# Substitutions in a minibinder against a HAD-IIIA family hydrolase

The target is the HAD-IIIA family hydrolase from Caldifermentibacillus hisashii: MSKTNIKKNQQQIEPFPCILEILDFLQTKNIQTIIITNGPSTSQRNKINNLRLNKYFSLEQIIVSEEENIAKPDIGIFRLAESRFKLDRTKTWFIGDSYVNDIVGAANAGWNTIWFNRNYKIKNEKTNLLKTKTVFSSLELKDYLFDMFKNQ

The starting binder is: PPRVAGPDEDVVILSLDKALAQELARARGRSEAAFRRARADNLEDQIRYARKRARRSPLFRDLLAAYQRELRRVRA

A model of the two together, with the target as the first chain:
Amino acid sequence: MSKTNIKKNQQQIEPFPCILEILDFLQTKNIQTIIITNGPSTSQRNKINNLRLNKYFSLEQIIVSEEENIAKPDIGIFRLAESRFKLDRTKTWFIGDSYVNDIVGAANAGWNTIWFNRNYKIKNEKTNLLKTKTVFSSLELKDYLFDMFKNQ
Amino acid sequence: PPRVAGPDEDVVILSLDKALAQELARARGRSEAAFRRARADNLEDQIRYARKRARRSPLFRDLLAAYQRELRRVRA
């Protein structure tokens, strides 16, 4: 087995990243997608460029906390997104890995939430009563979203 | 121009702060070392942002501590 085959096998053995498959699917179904991210403008914009996400997100579909001077989990960033994109809370799904920043924040805004808990982190006791869908891999996330939107 | 969803259309919003960004980097074939460097850089930026707000926000104080713990883990 060559070094190239060994590296290819290692990439296939690591949790396969179904997230691009999910983004392709959502695009095929014409489901609007948005990014909300905390951090400095330059750093976050560079991260998005390095991940080559411009196929899926225009510059206007990305909300960066420093650019707005509001950050998750402050309800203001979610209300900003609602106003900018005319979101219906009952039809808005927020997917994030931080329980406090993402799940508590979006749930307090009245959005549906999916907790991407790949590292099996423990909930904060203050918010353990929040109802949210929890997934532990991008494969589980794919299965959930594909089932949700398969008939659109 | 950004696509605006209709009243009956679902919208999916992603956070790219941590684990989802890692999944995307792996999907793009980035090496684990390059991803760790990018994650550390991002965490340093998030720490700087949270530090500005930690004095007046208990939530940002907790976030600052969590980001600092994660940065130590990534650099180990």
């Amino acid at each position: 087995m060559s070094k190239t085959n060994i590296k290819k096998n290692q990439q296939q053995i690591e949790p396969f990243p179904c997230i691009l498959e999910i983004l392709d699917f959502l695009q095929t179904k014409n489901i609007q997608t948005i990014i909300i991210t905390n951090g400095p403008s330059t750093s976050q914009r560079n991260k998005i460029n390095n991940l080559r996400l411009n196929k899926y997100f225009s510059l206007e579909q990305i909300i960066v906390s420093e650019e707005e001077n509001i950050a998750k989990p402050d309800i203001g960033i979610f209300r900003l997104a609602e106003s900018r994109f005319k979101l219906d809370r009952t039809k808005t799904w927020f997917i994030g890995d931080s329980y406090v920043n993402d799940i508590v924040g979006a749930a307090n805004a009245g959005w549906n939430t999916i907790w991407f808990n790949r590292n099996y982190k423990i909930k904060n006791e203050k918010t353990n009563l929040l109802k949210t869908k929890t997934v532990f891999s991008s494969l589980e996330l794919k299965d959930y979203l594909f089932d949700m939107f398969k008939n659109q | 121009p950004p696509r605006v969803a209709g009243p009956d259309e679902d919208v999916v919003i992603l956070s790219l702060d941590k684990a989802l960004a890692q999944e995307l980097a792996r999907a793009r074939g980035r090496s684990e070392a390059a991803f760790r460097r990018a994650r550390a850089d991002n965490l340093e930026d998030q720490i700087r942002y949270a530090r500005k707000r930690a004095r007046r926000s208990p939530l940002f104080r907790d976030l600052l501590a969590a980001y600092q713990r994660e940065l130590r883990r990534v650099r180990a």

All structures and binding effects described here come from computation, not measurement.

## The binder's helices, strand and loops

The first mutant carries L63I in binder helix 3. Leu63 has no known partners, because the starting design cannot be placed reliably on the target. Predicted binding is essentially unaffected. The placement remains uncertain with isoleucine, and the substitution is dropped.

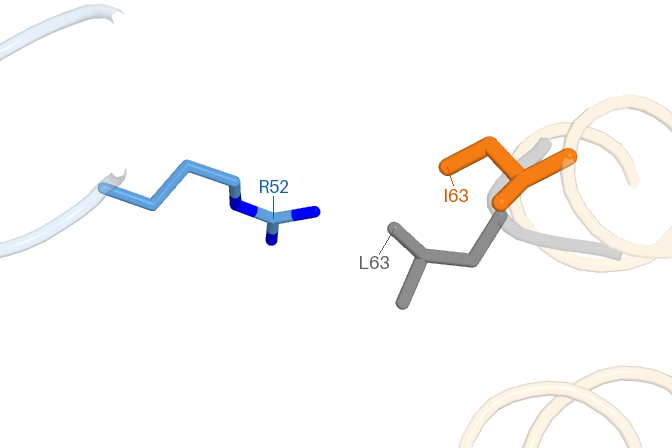
L63I is shown with target Arg52, with the old side chain gray, the new one orange and the target blue. The close-ups each come from a single predicted structure, whose polar contacts are dashed; a bond that most other predictions lack is treated as absent in the text.

Next, I13K, E23V and R53T alter the strand, helix 1 and helix 2, all at positions without established contacts. Modelled binding after these substitutions is weaker. No dependable interface emerges to explain why, and the starting design stays.

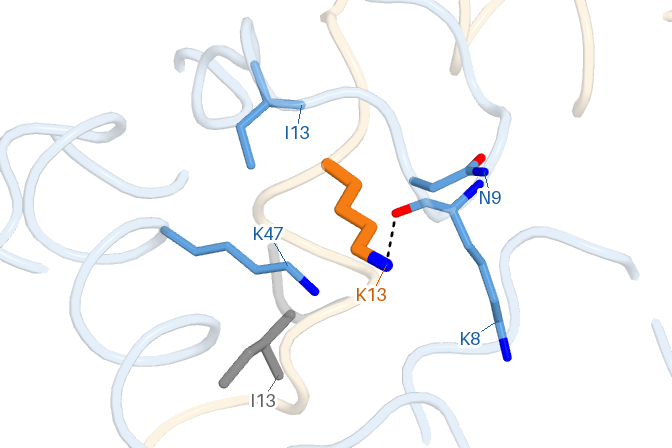
I13K is shown with target Lys8, Asn9, Ile13 and Lys47.

E9H and Q22A replace a loop glutamate and a helix 1 glutamine, whose partners are also unknown. The predicted verdict is an equivalent binder. Its position is still unresolved, and neither substitution is kept.

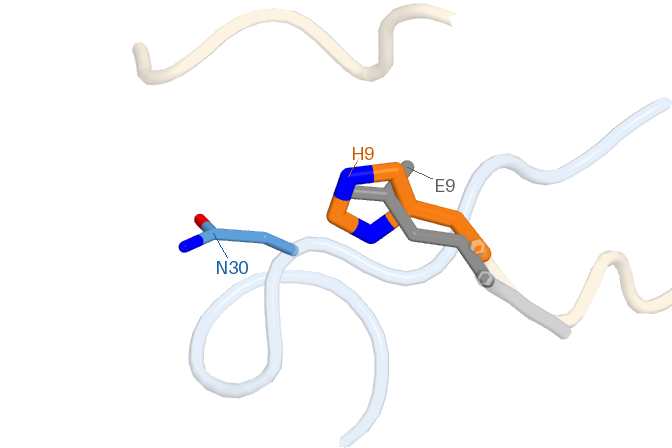
E9H is shown with target Asn30.

R53H changes only Arg53 in helix 2, again without assignable contacts. The model leaves affinity about where it was. Histidine does not settle the binder in place and is set aside.

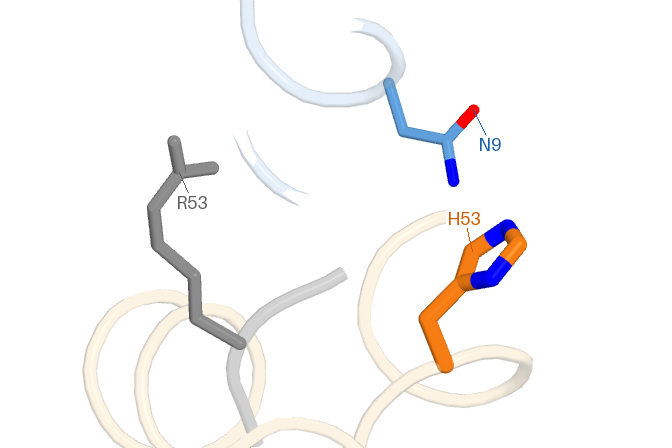
R53H is shown with target Asn9.

A5F enlarges a loop residue while I13V shortens a strand residue, neither with defined partners. Computed binding hardly changes. The complex remains too uncertain to interpret, and both are dropped.

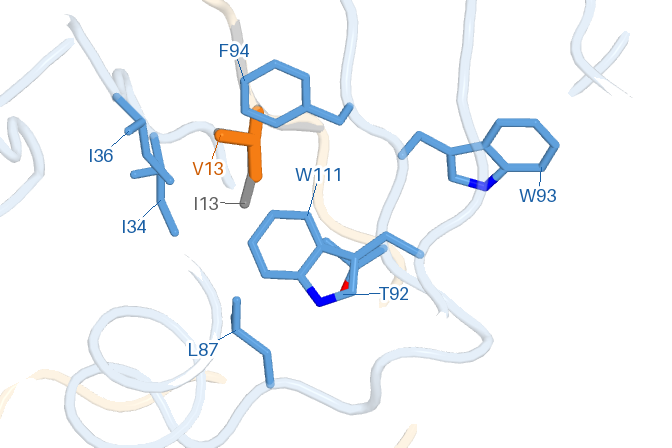
I13V is shown with target Ile34, Ile36, Phe94 and Trp111.

S15D adds a charge just after the strand, and E23T removes one from helix 1. The original contacts are unknown. Binding is predicted to be weaker. Without a reliable placement the cause is unclear, and the starting design stays.

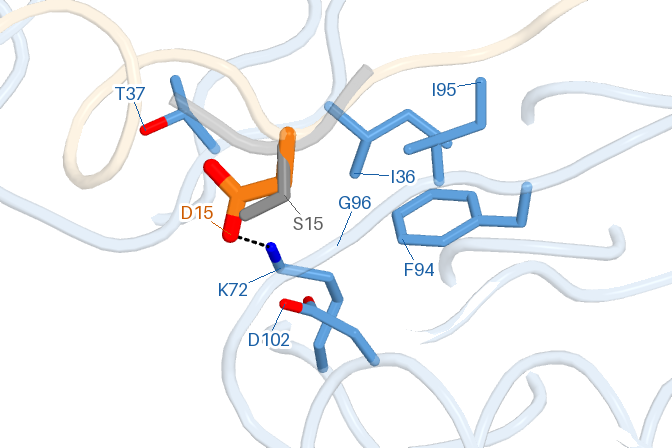
S15D is shown with target Lys72, Phe94 and Asp102.

A21L and R28L put leucines into helix 1, where Ala21 and Arg28 have no assigned partners. The prediction is a greatly improved binder. It now has a defined position, with Leu21 against target Lys47 and Leu51, and Leu28 against target Leu20 and Leu51. Two turns apart, the leucines probably form a hydrophobic face that anchors the helix, though their contributions cannot be separated. This becomes the best design so far.

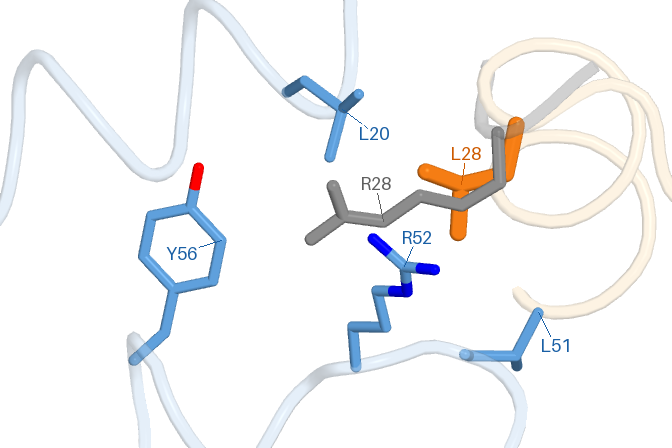
R28L is shown with target Leu20, Leu51, Arg52 and Tyr56.

## The paired strand and its polar surroundings

I13V now comes with Q46N and Y49W. Ile13 lies among target Ile34, Ile36, Thr92, Phe94 and Trp111. Gln46 touches target Asn38 and hydrogen-bonds to Asn101, while Tyr49 rests on target Ile70 and hydrogen-bonds to Asp74 and the Ala71 backbone. The model puts affinity far lower than before.

Val13 keeps the strand's backbone pairing but loses target Thr92. Asn46 switches to target Asn49 and Leu59, and Trp49 to target Arg45, Leu59 and Glu60. These new partners suggest that helix 2 has moved to a less favorable site. The mutant is discarded.

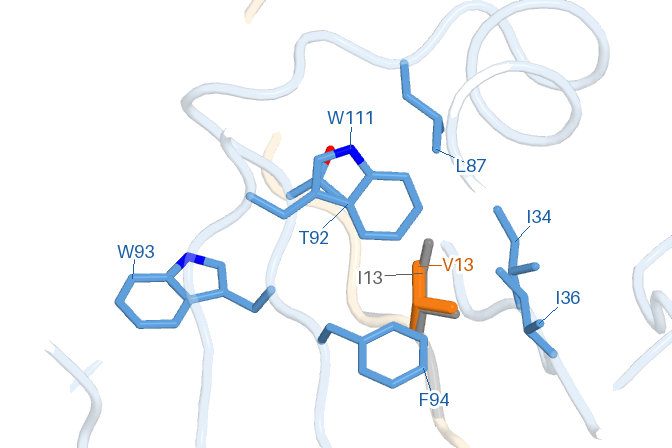
I13V is shown with target Ile34, Ile36, Thr92, Phe94 and Trp111.

The next mutant combines E9V, D17G and A19T. Glu9 grazes target Lys91, and Ala19 rests on target Asp97 and Phe116. Asp17 hydrogen-bonds to target Thr37 and forms a salt bridge with Lys72, close to the target's similarly charged Asp102. Predicted binding is sharply diminished.

Val9 reaches target Ile31 and Trp93, and Thr19 adds a hydrogen bond to target Asp97, but Gly17 loses the aspartate's bonds and the binder shifts. A looser loop or the extra bulk at position 19 could be responsible. None is kept.

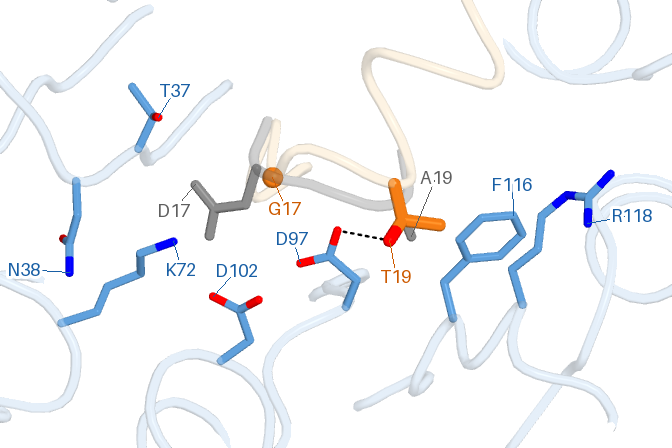
A19T and D17G are shown with target Thr37, Lys72, Asp97 and Phe116.

N42D charges a helix 2 residue that hydrogen-bonds to target Gln44. Computed binding after this substitution is stronger. Asp42 keeps that bond, adds one to target Ser43 and forms a salt bridge with target Lys47. Aspartate probably helps by supplying a complementary charge with almost no change of shape. It joins the best design so far.

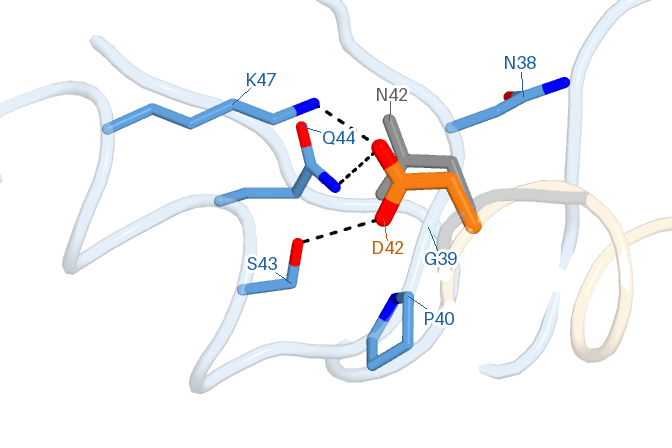
N42D is shown with target Ser43, Gln44 and Lys47.

P2A and D10E alter the binder's N-terminal loop. Pro2 brushes target Ser58 and Gln61, while Asp10 lies against target Lys91 and Phe149 and hydrogen-bonds to Gln152. The predicted verdict is a severely impaired binder. It no longer has a reliable position, so no new contacts explain the loss, although proline's rigidity or aspartate's shorter reach may matter. Both original residues stay.

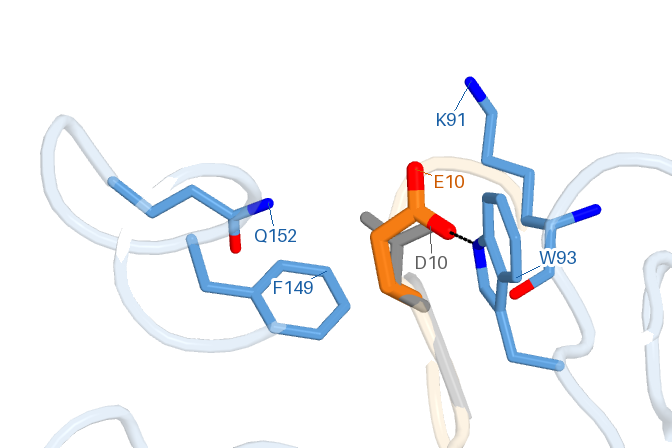
D10E is shown with target Lys91, Trp93, Phe149 and Gln152.

D17S, R39Y and Q46K come together. Asp17 bonds to target Thr37, Asn38 and Lys72 while sitting near Asp102. Arg39 has no steady partner, and Gln46 touches target Asn38. The model suggests much higher affinity than before.

Ser17 lies against target Asp97. Nearby, binder Leu16 gains packing with target Thr37 and Ile48, and binder Ala19 with target Arg118. Tyr39 makes no lasting contact, and Lys46 approaches the like charge of target Lys47, so the contacts explain the gain only partly. Serine may relieve repulsion from target Asp102 without loosening the loop as glycine might, but its effect is not isolated. All three are carried forward.

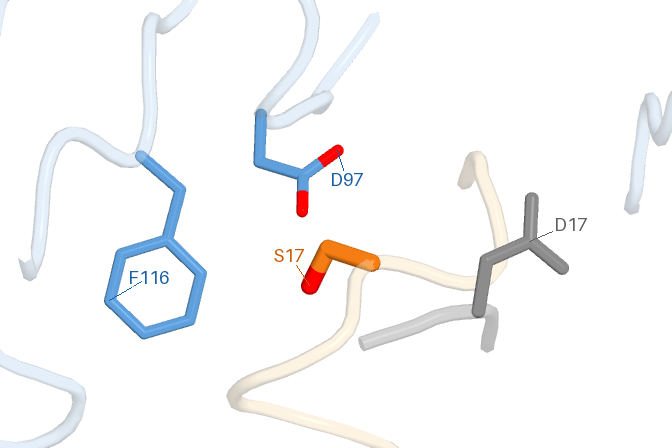
D17S is shown with target Asp97 and Phe116.

## The aromatic contact on helix 2 and the hydrophobic center

Y49W now appears alone. In the best design so far, Tyr49 lies against target Gly39, Pro40 and Glu66, hydrogen-bonding to Ser65 and the Glu66 backbone. Predicted binding is essentially unaffected. Trp49 loses the hydrogen bonds but extends its packing to target Asn38, Ser65 and Ala71, which may compensate. Tyrosine stays.

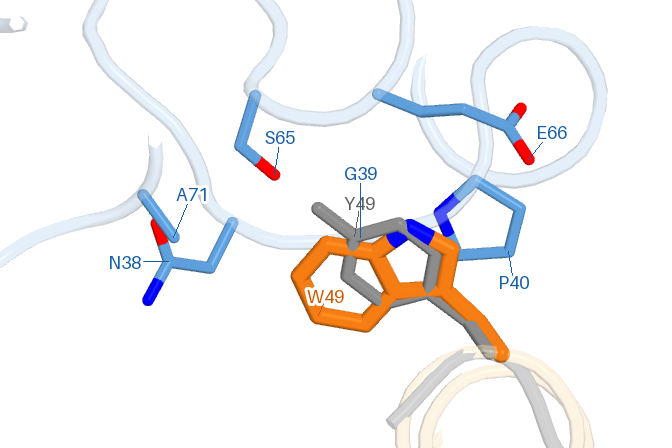
Y49W is shown with target Asn38, Gly39, Pro40, Ser65, Glu66 and Ala71.

V12I enlarges a strand residue that touches target Leu26, Ile31, Ile95 and Phe149. Modelled binding is about the same. Ile12 trades target Ile31 and Ile95 for Trp93 and keeps its backbone bonds to target Gln32 and Ile34. Either branched hydrophobic residue seems to support the pairing, and valine is retained.

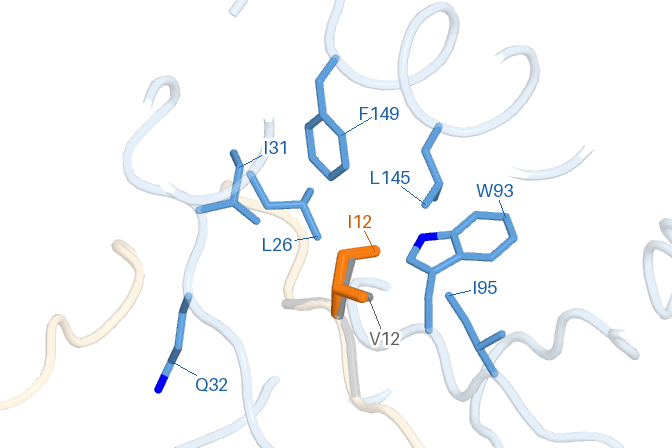
V12I is shown with target Leu26, Ile31, Trp93, Ile95 and Phe149.

I13V by itself trims the neighboring residue, which sits among target Ile34, Ile36, Thr92, Phe94 and Trp111. The prediction is an equivalent binder. Val13 loses only target Thr92 and preserves the backbone bonds to target Trp93 and Ile95. Isoleucine stays.

Because I13V and Y49W are each tolerated alone, their earlier loss alongside Q46N may reflect that substitution or the combination. However, the surrounding design has changed since then.

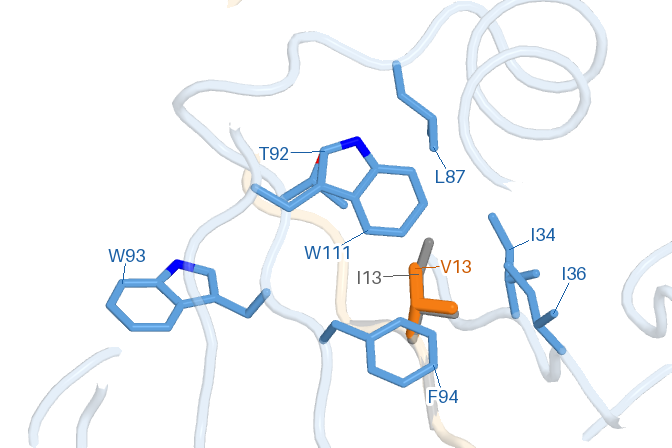
I13V is shown with target Ile34, Ile36, Thr92, Trp93 and Phe94.

V4S, L16D and L20D make hydrophobic positions polar. Val4 touches target Lys86, Leu16 nestles among target Ile35, Thr37, Lys47 and Ile48, and Leu20 meets target Ile19. The model puts affinity far lower than before. The binder cannot be placed reliably, plausibly because burying carboxylates against isoleucines is costly, though Ser4 may also contribute. The mutant is discarded.

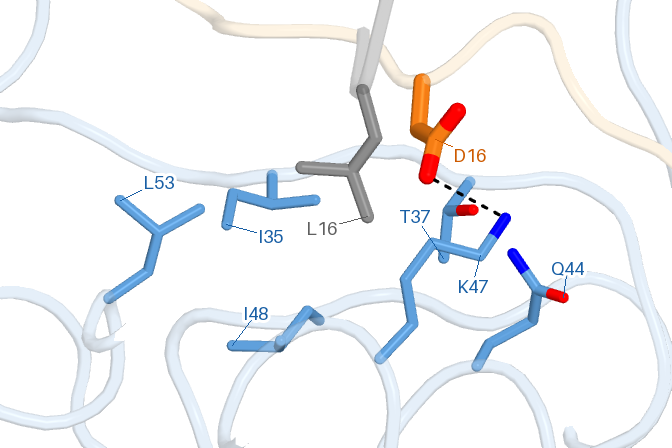
L16D is shown with target Ile35, Thr37, Lys47 and Ile48.

A25V and Y49N replace an alanine that grazes target Leu51 and the tyrosine that spans target Gly39, Pro40, Ser65 and Glu66. Predicted binding is diminished. Val25 adds no contact, and Asn49 reaches only target Pro40. Binder Arg53 also loses its salt bridge to target Glu66, and binder Leu16 its contact with target Ile35. Loss of the ring is a likely cause, since tryptophan alone is tolerated, but the two substitutions are not separated. Neither is kept.

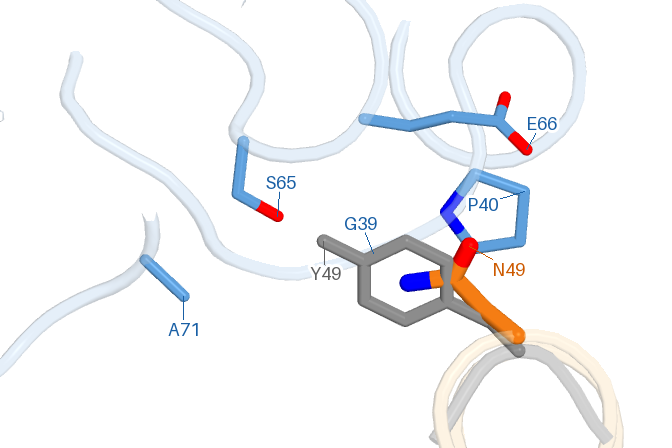
Y49N is shown with target Gly39, Pro40, Ser65 and Glu66.

## The whole interface

The best design overall carries D17S, A21L, R28L, R39Y, N42D and Q46K, and is predicted to bind far better than the start.

Its sequence is: PPRVAGPDEDVVILSLSKALLQELARALGRSEAAFRRAYADDLEDKIRYARKRARRSPLFRDLLAAYQRELRRVRA

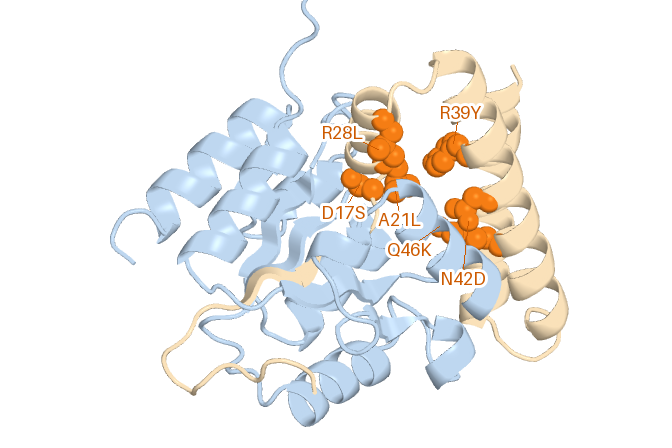
The final complex shows the target in pale blue and the binder in pale orange, with side chains that differ from the start as orange spheres.

The predictions favor a hydrophobic binder strand at positions 11 to 14, paired with target strands on both sides, with either valine or isoleucine at 12 and 13. They also favor a nonpolar surface formed by Leu16 and helix 1, including Leu20 against target Ile19 and the Leu21 and Leu28 pair around target Leu51.

On helix 2, the preference is for aspartate at 42, opposite target Lys47, and an aromatic ring at 49, over target Gly39 and Pro40. Serine at 17, beside the target's aspartates, is favored in combination with Tyr39 and Lys46.

The changes to avoid are inferred from combined substitutions. The predictions disfavor acidic residues at binder positions 16 and 20, a small polar residue at 49, glycine at 17 together with Val9 and Thr19, and the pairing of P2A with D10E.